The target is Non-structural maintenance of chromosomes element 1 homolog, from leotiomyceta.

Target sequence: MENAPEQYDDTNRAFLQALLARGTLNLEEGKDLLAHIFTVQDDGRVTSADDVTKDDLNSYISKAAEALSPFDYEIRSMRHQRTNEQIWALVNSTSDPLTQIATTFTTEEMFYIKRLLDSMFESYNTKGKEVMAITSTQAIHSSVIGGSGRQSIGEADMQTIDNGVRKSEAEKVLEGLVAQGWFERSDRGYYSLSPRAILELRSWLVDTYNDSDDPDEWQRIKNCEACKGIITVGMRCSRRDCNVRLHKICQPAYFRSRPNQNCPKCETEWDGEHYVGERAVTSTEDNLREKRRSGASSQRRRAPVDEGEEGEEGEEEGEE

Starting minibinder: SKPVKEFLERLKNAPREERVEVTKEFAKKYPGLFNARALYVMFTYLTPEEEKEVVEFIKEIKKQ

The two are predicted to dock like this:
């Protein structure tokens, strides 16, 4: 036993197997899992999740990572960009990320998943609106090869013609991506990448979607100015051509350490009104809903049948 | 995935003394196909000593 960890035992093996089956863990899930493992080991004595510390979990994750490294697996971690919850994920460090995500899917379904990513990071990720999330309607629209005809590239040309997938198949793929923890569906019905998918894709997103010739031009994939992680949810500088972005969860600490609340590159005021993520769209919808409520109250005088755009008085000038 | 399915069935059905060799054959022929499911099954059916032997084999073929 040459320098092997002295305490790698059956509990470490049970933890590793559970992690392999799950693919990811958050802190609560990790504590619950270890509590279960310790209870089973300790014949008749119950260990609760509250008895398990984050240091216990970090120790088990470290031992699992050591056991997995010969197989080119890593355990990567990030904070969920909306909830700040810490997430650990298994990632294969040497394989093609799209192939890893599509492991349980057919070749046509893998092409569909690529179109979903193109939709998230090209079609719905523009200089004016960096959404990086898509509705089910937008996802289903990507299920077919539209008027542009069949797509074929290099070796794919010689092996498979992509005929798209049917609507019912597209719905099953979306359900599978969510169930397997690759996509998340928000309360507003938007699909976006999970932390697992971001950790798996990582530089692949940059390589695929960024134009590499001029780093000063607007880039499709950006990193948070505070933590340097890929940003899909947060805030942007109000200047359209500025690439400075901050995760919403990173903003408080970032500006607490600074003399003002201005963009660090262009000095423009950071007003917290310019979103990255689904809020780039839903904040506009929320503002329009507010106007309709205000306008509907005003329009009772004139039989309002419209959405709040009509009115003799006109609509409120200020927009949110 | 067909090679992974075949590996899993061979490993599950192999006599104890053949499991290391079945795993080594898979590692040599399909080194990029050790996905999480294959690893889960491997860690289920191999003893810690057998796992160490496979790990040492994998390290050796990576030197090639």

Every structure and change in binding described here is a prediction, and none has been measured.

## Candidate 1: Y40D + L46F

In the starting design, the first reference, Y40 on helix 3 rests against target Q17 and L20, while loop residue L46 hydrogen-bonds through its backbone to target R13. Predicted affinity falls sharply, and both swaps are dropped.

F46 keeps the backbone bond, but D40 only grazes the tyrosine's former partners, and binder I58 loses target F71. A short, charged aspartate is probably poor cover for a leucine, though F46 may share the blame.

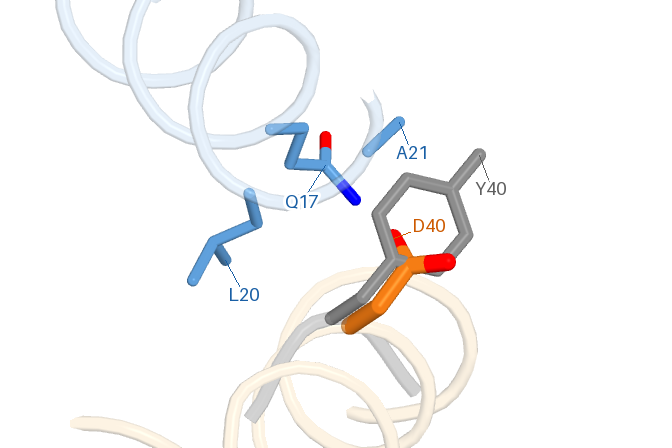
Y40D beside target Q17, L20 and A21, with the old side chain gray, the new one orange and target residues blue. Throughout, dashed lines are the polar contacts of just the one model drawn; only those that persist from model to model count as bonds in the text.

## Candidate 2: N35V + F43L + E51R + I58A

Binder loop residue N35 brushes target Y73. F43, on helix 3, lies against target L16 and L20 and bonds to R13 through its backbone. On helix 4, E51 forms a salt bridge with target R13, and I58 meets target F71. By the model, this candidate is far less likely to bind, so the reference stands.

No reliable complex emerges. Placing arginine opposite R13 could turn attraction into repulsion, and alanine offers F71 less surface, but neither effect is isolated.

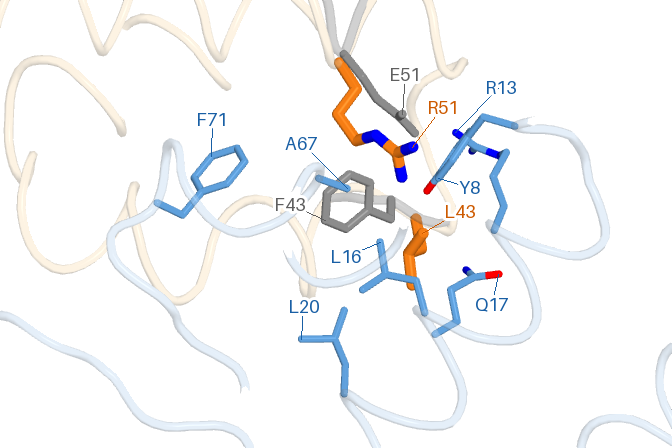
F43L and E51R, overlaid on the reference pose, near target R13, L16 and L20.

## Candidate 3: A36I + F43L

Both positions are on binder helix 3. A36 makes a backbone hydrogen bond to target Y73, and F43 covers target L16 and L20. The pair is computed to be favorable and becomes the reference.

I36 keeps its backbone bond and adds contact with target L20 and Y73. L43 retains target R13 and L16 but trades L20 for Q17. Hydrogen bonds also appear from the backbone of binder Y40 to target Q17, and from binder E51 to target Y8. Isoleucine plausibly fills hydrophobic space that alanine leaves open, although the gain belongs to the pair.

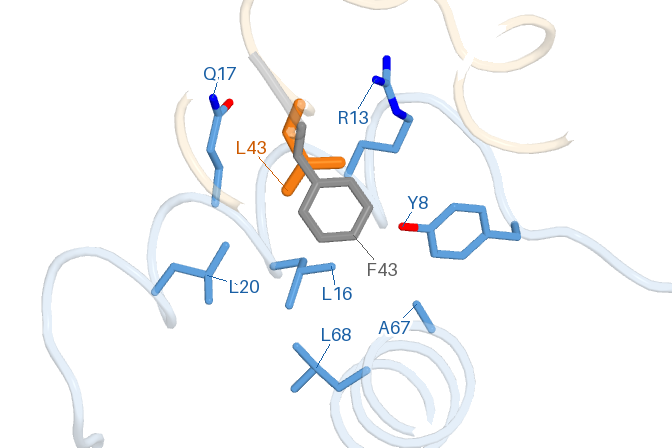
F43L among target R13, L16, Q17 and L20.

## Candidate 4: L39K + T47S

Binder L39, on helix 3, nestles among target L20, F71 and Y73, while loop residue T47 only skims target R13. Predicted affinity drops steeply, and neither swap is kept.

The model cannot place this binder with confidence. Burying a charged lysine among nonpolar and aromatic side chains seems a likelier cause than the modest change to serine.

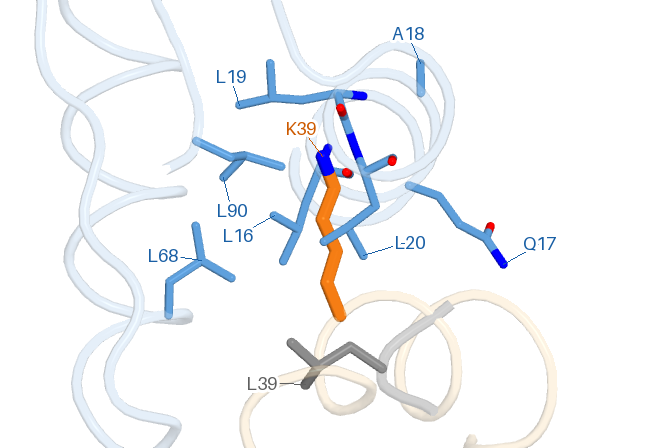
L39K, superimposed on the reference pose, with target L16, L20, L68 and L90.

## Candidate 5: N35I + I36Y + T44L + P48E

Binder N35 lightly contacts target Y73, and I36 sits against target L20 and Y73. T44, on helix 3, hydrogen-bonds to target Q17, and P48, on helix 4, leans on target R13. The set is computed to be strongly unfavorable and is discarded.

The binding geometry is uncertain. Tyrosine may be too bulky at position 36, and leucine lacks threonine's hydrogen-bonding hydroxyl, but the four effects cannot be separated.

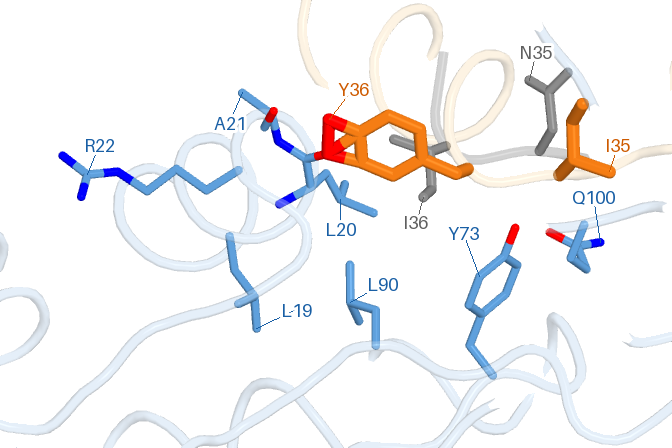
I36Y and N35I near target L20, Y73 and L90.

## Candidate 6: M42F + K59P

M42, on binder helix 3, presses against target F71, and K59, on helix 4, just reaches target P70. The model makes binding much less likely, leaving the reference unchanged.

There is no dependable pose to inspect. Proline could disrupt helix 4, since it lacks a backbone amide hydrogen, and a rigid ring may not fit where flexible methionine does.

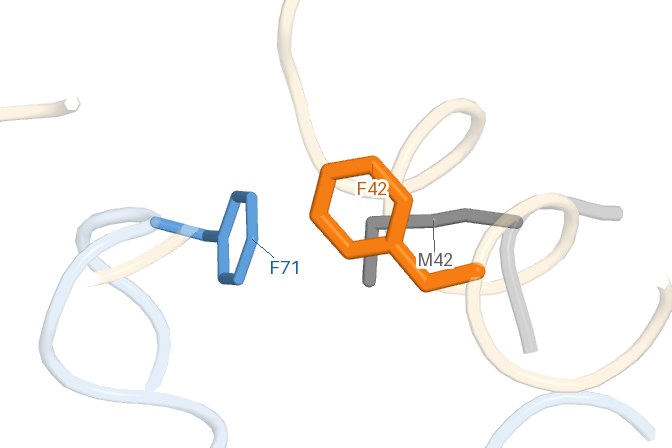
M42F next to target F71.

## Candidate 7: M42S + P48F

Binder M42 contacts the ring of target F71, and P48 lies against target R13. A large fall in predicted affinity follows, and the pair is set aside.

The new contacts are unresolved. Small, polar serine would probably leave F71 less covered. Both candidates that replace M42 fare badly, but each carries another swap that could be responsible.

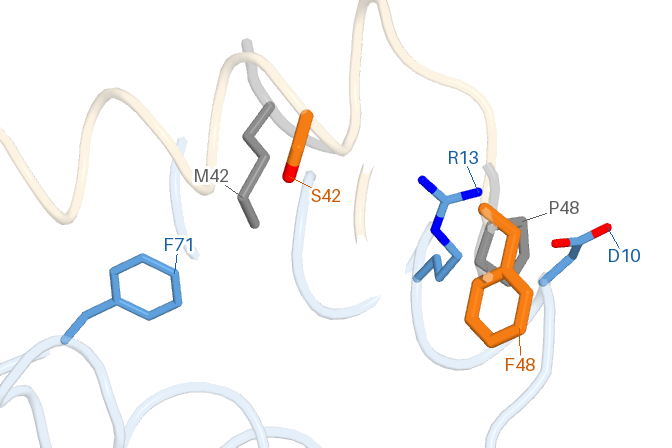
P48F and M42S with target D10, R13 and F71.

## Candidate 8: F34W + K59F

F34, in a binder loop, rests on target F71, while K59 has only glancing contact with target P70. These swaps are computed to be highly unfavorable, so the reference remains candidate 3.

No trustworthy arrangement is found. Tryptophan may crowd the binder residues around F71, or phenylalanine may suit position 59 poorly.

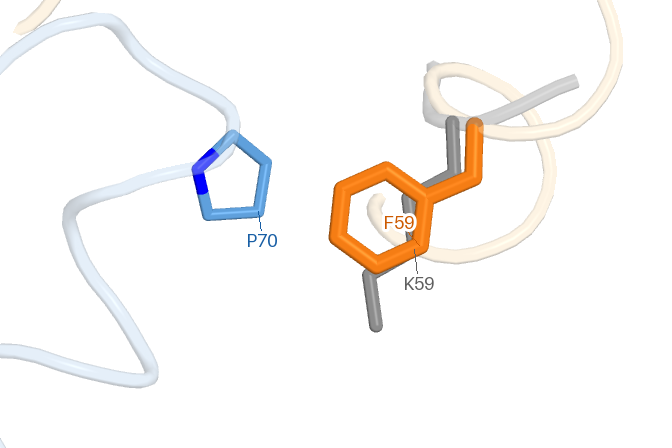
K59F, laid over the reference pose, beside target P70.

## Candidate 9: R16Q + P31L + L43F + P48L

R16 and P31, on binder helix 2, have no consistent target contact. L43, which reverts here to the starting residue, touches target L16 and Q17, and P48 touches target R13. Predicted affinity rises, and all four swaps enter the reference.

F43 regains target L20 while keeping its other partners. L48 spreads across target Y8, D9 and R13, L31 grazes target P70, and Q16 stays out of the interface. Binder F34 gains a backbone bond to target Y73, and I36 reaches target L90. In exchange, binder Y40 loses its backbone bond to Q17, and V55 loosens from target P70 and F71. Broader hydrophobic coverage at 43 and 48 is a reasonable explanation, though no swap is tested alone.

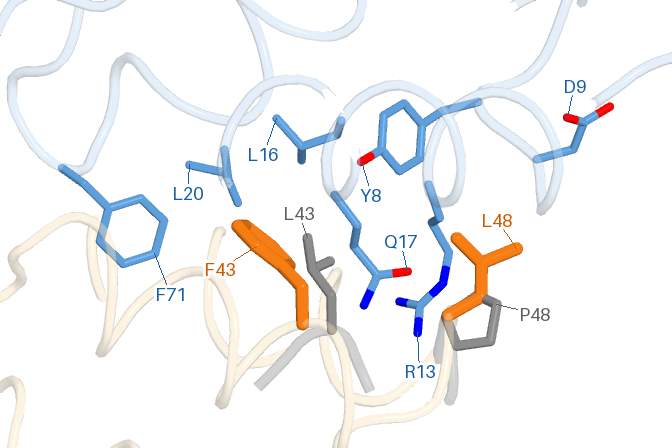
L43F and P48L with target Y8, D9, R13, L16, Q17 and L20.

## Candidate 10: R37N + I61L

Neither R37, on binder helix 3, nor I61, on helix 4, steadily engages the target. Predicted affinity is essentially unchanged, and candidate 9 stays the reference.

The new residues also make no lasting target contact, which probably explains why the swaps matter so little.

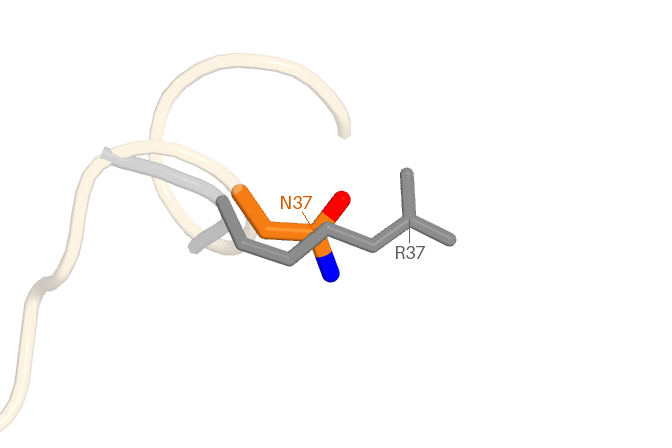
R37N, with no target residue near enough to draw.

## Candidate 11: L39M + T47V

Binder L39 sits among target L20, F71 and Y73, and T47 is at the fringe of target R13. This candidate is far less likely to bind, by the model, and is not carried forward.

M39 keeps those partners and adds target L68, while V47 still only brushes R13. However, binder F34 loses its backbone bond to target Y73, and F43 loses contact with target Q17. The longer methionine may nudge its neighbors out of place, though valine could also contribute. An added contact need not improve an interface.

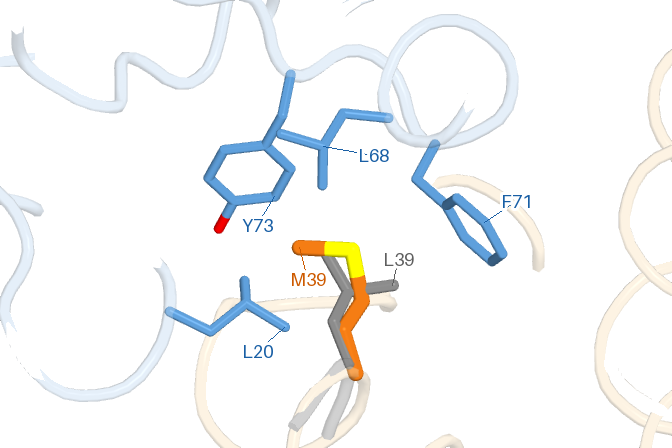
L39M among target L20, L68, F71 and Y73.

## Candidate 12: L31N + V55I

Binder L31 grazes target P70, and V55, on helix 4, lightly meets target A67, P70 and F71. The pair is computed to be unfavorable, and the reference holds.

I55 settles more firmly against P70 and F71, but N31 has no steady target contact, and binder E51 loses both its hydrogen bond and its packing with target Y8. Those losses may outweigh the local gain.

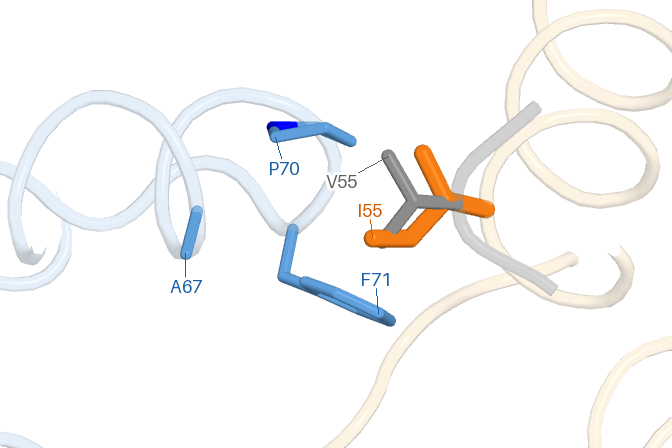
V55I beside target A67, P70 and F71.

## Candidate 13: L39A + F43S + K52E + K62P

Binder L39 and F43 together cover target L16, Q17, L20, F71 and Y73. On helix 4, K52 skims target Y8, while K62 hydrogen-bonds to the backbone of target P70 and forms a salt bridge with target D72. Predicted affinity falls a long way, and the set is dropped.

The model finds no convincing placement. The swaps shrink two central hydrophobic side chains, remove the charge paired with D72 and put proline in a helix, any of which could be costly.

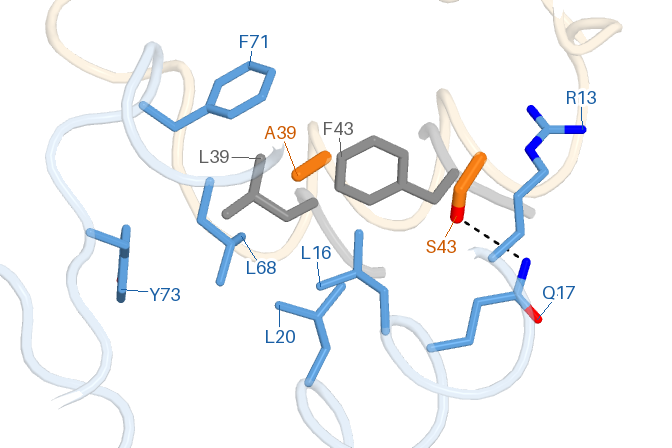
F43S and L39A with target L16, Q17, L20, F71 and Y73.

## Candidate 14: R19K + Y45A

R19, on binder helix 2, and Y45, on helix 3, both lack steady contact with the target. By the model, the candidate is more likely to bind, and it becomes the reference.

Neither new residue engages the target. Binder F43 gains target F71 and exchanges its packing against target Q17 for a backbone hydrogen bond, while binder T44 loses its bond to Q17. Helix 3 may settle differently, but the contacts do not clearly explain the gain.

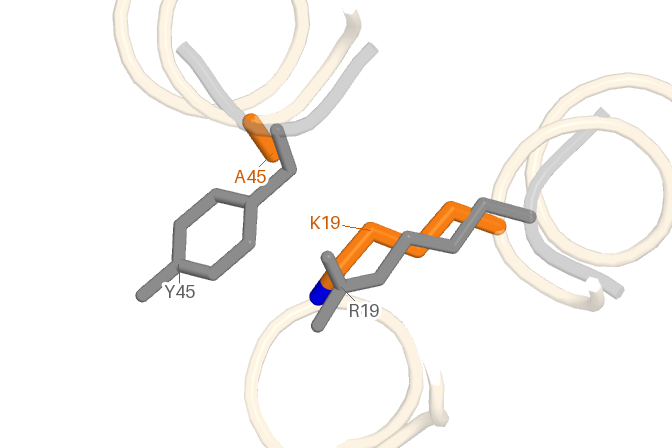
R19K and Y45A, with no target residue close enough to show.

## The resulting design

Candidate 14 is the best overall, with predicted affinity far above that of the start. It carries R16Q + R19K + P31L + A36I + Y45A + P48L, and its complex is modelled with confidence.

Final sequence: SKPVKEFLERLKNAPQEEKVEVTKEFAKKYLGLFNIRALYVMFTALTLEEEKEVVEFIKEIKKQ

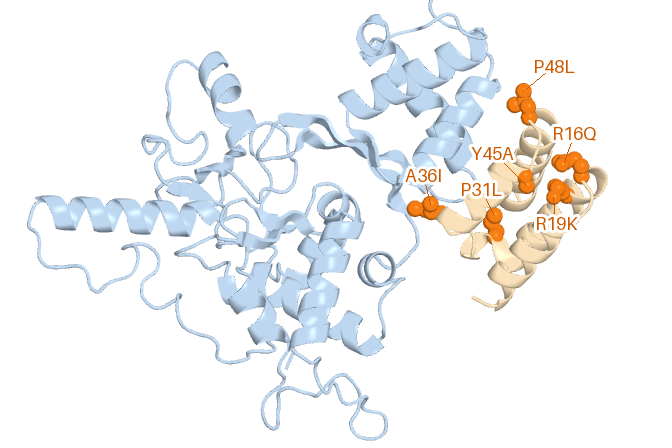
The whole final complex, with the target pale blue, the binder pale orange and side chains that differ from the start as orange spheres.

## What the predictions favor

The predictions favor closely fitted hydrophobic coverage of target L16, L20, F71 and Y73, supplied by binder F34, I36, L39, Y40, M42 and F43. Isoleucine at 36 and leucine at 48, the latter against target Y8 and R13, both arrive in favorable combinations. Position 43 accepts leucine or phenylalanine, with the ring reaching more of the patch. Position 39 appears stricter, since every candidate replacing its leucine fares much worse, though always alongside other swaps.

Around this center, the favored design pairs acidic E51 with target R13 and basic K62 with target D72, while binder I58 covers target P70 and F71. Backbone hydrogen bonds link binder positions 34 and 36 to target Y73, and 43 and 46 to target R13.

Because swaps come in groups, the cautions are inferences. The predictions argue against charged or very small residues in the hydrophobic center, bulkier rings at 34, 36 and 42, charge reversal at 51, and proline late in helix 4.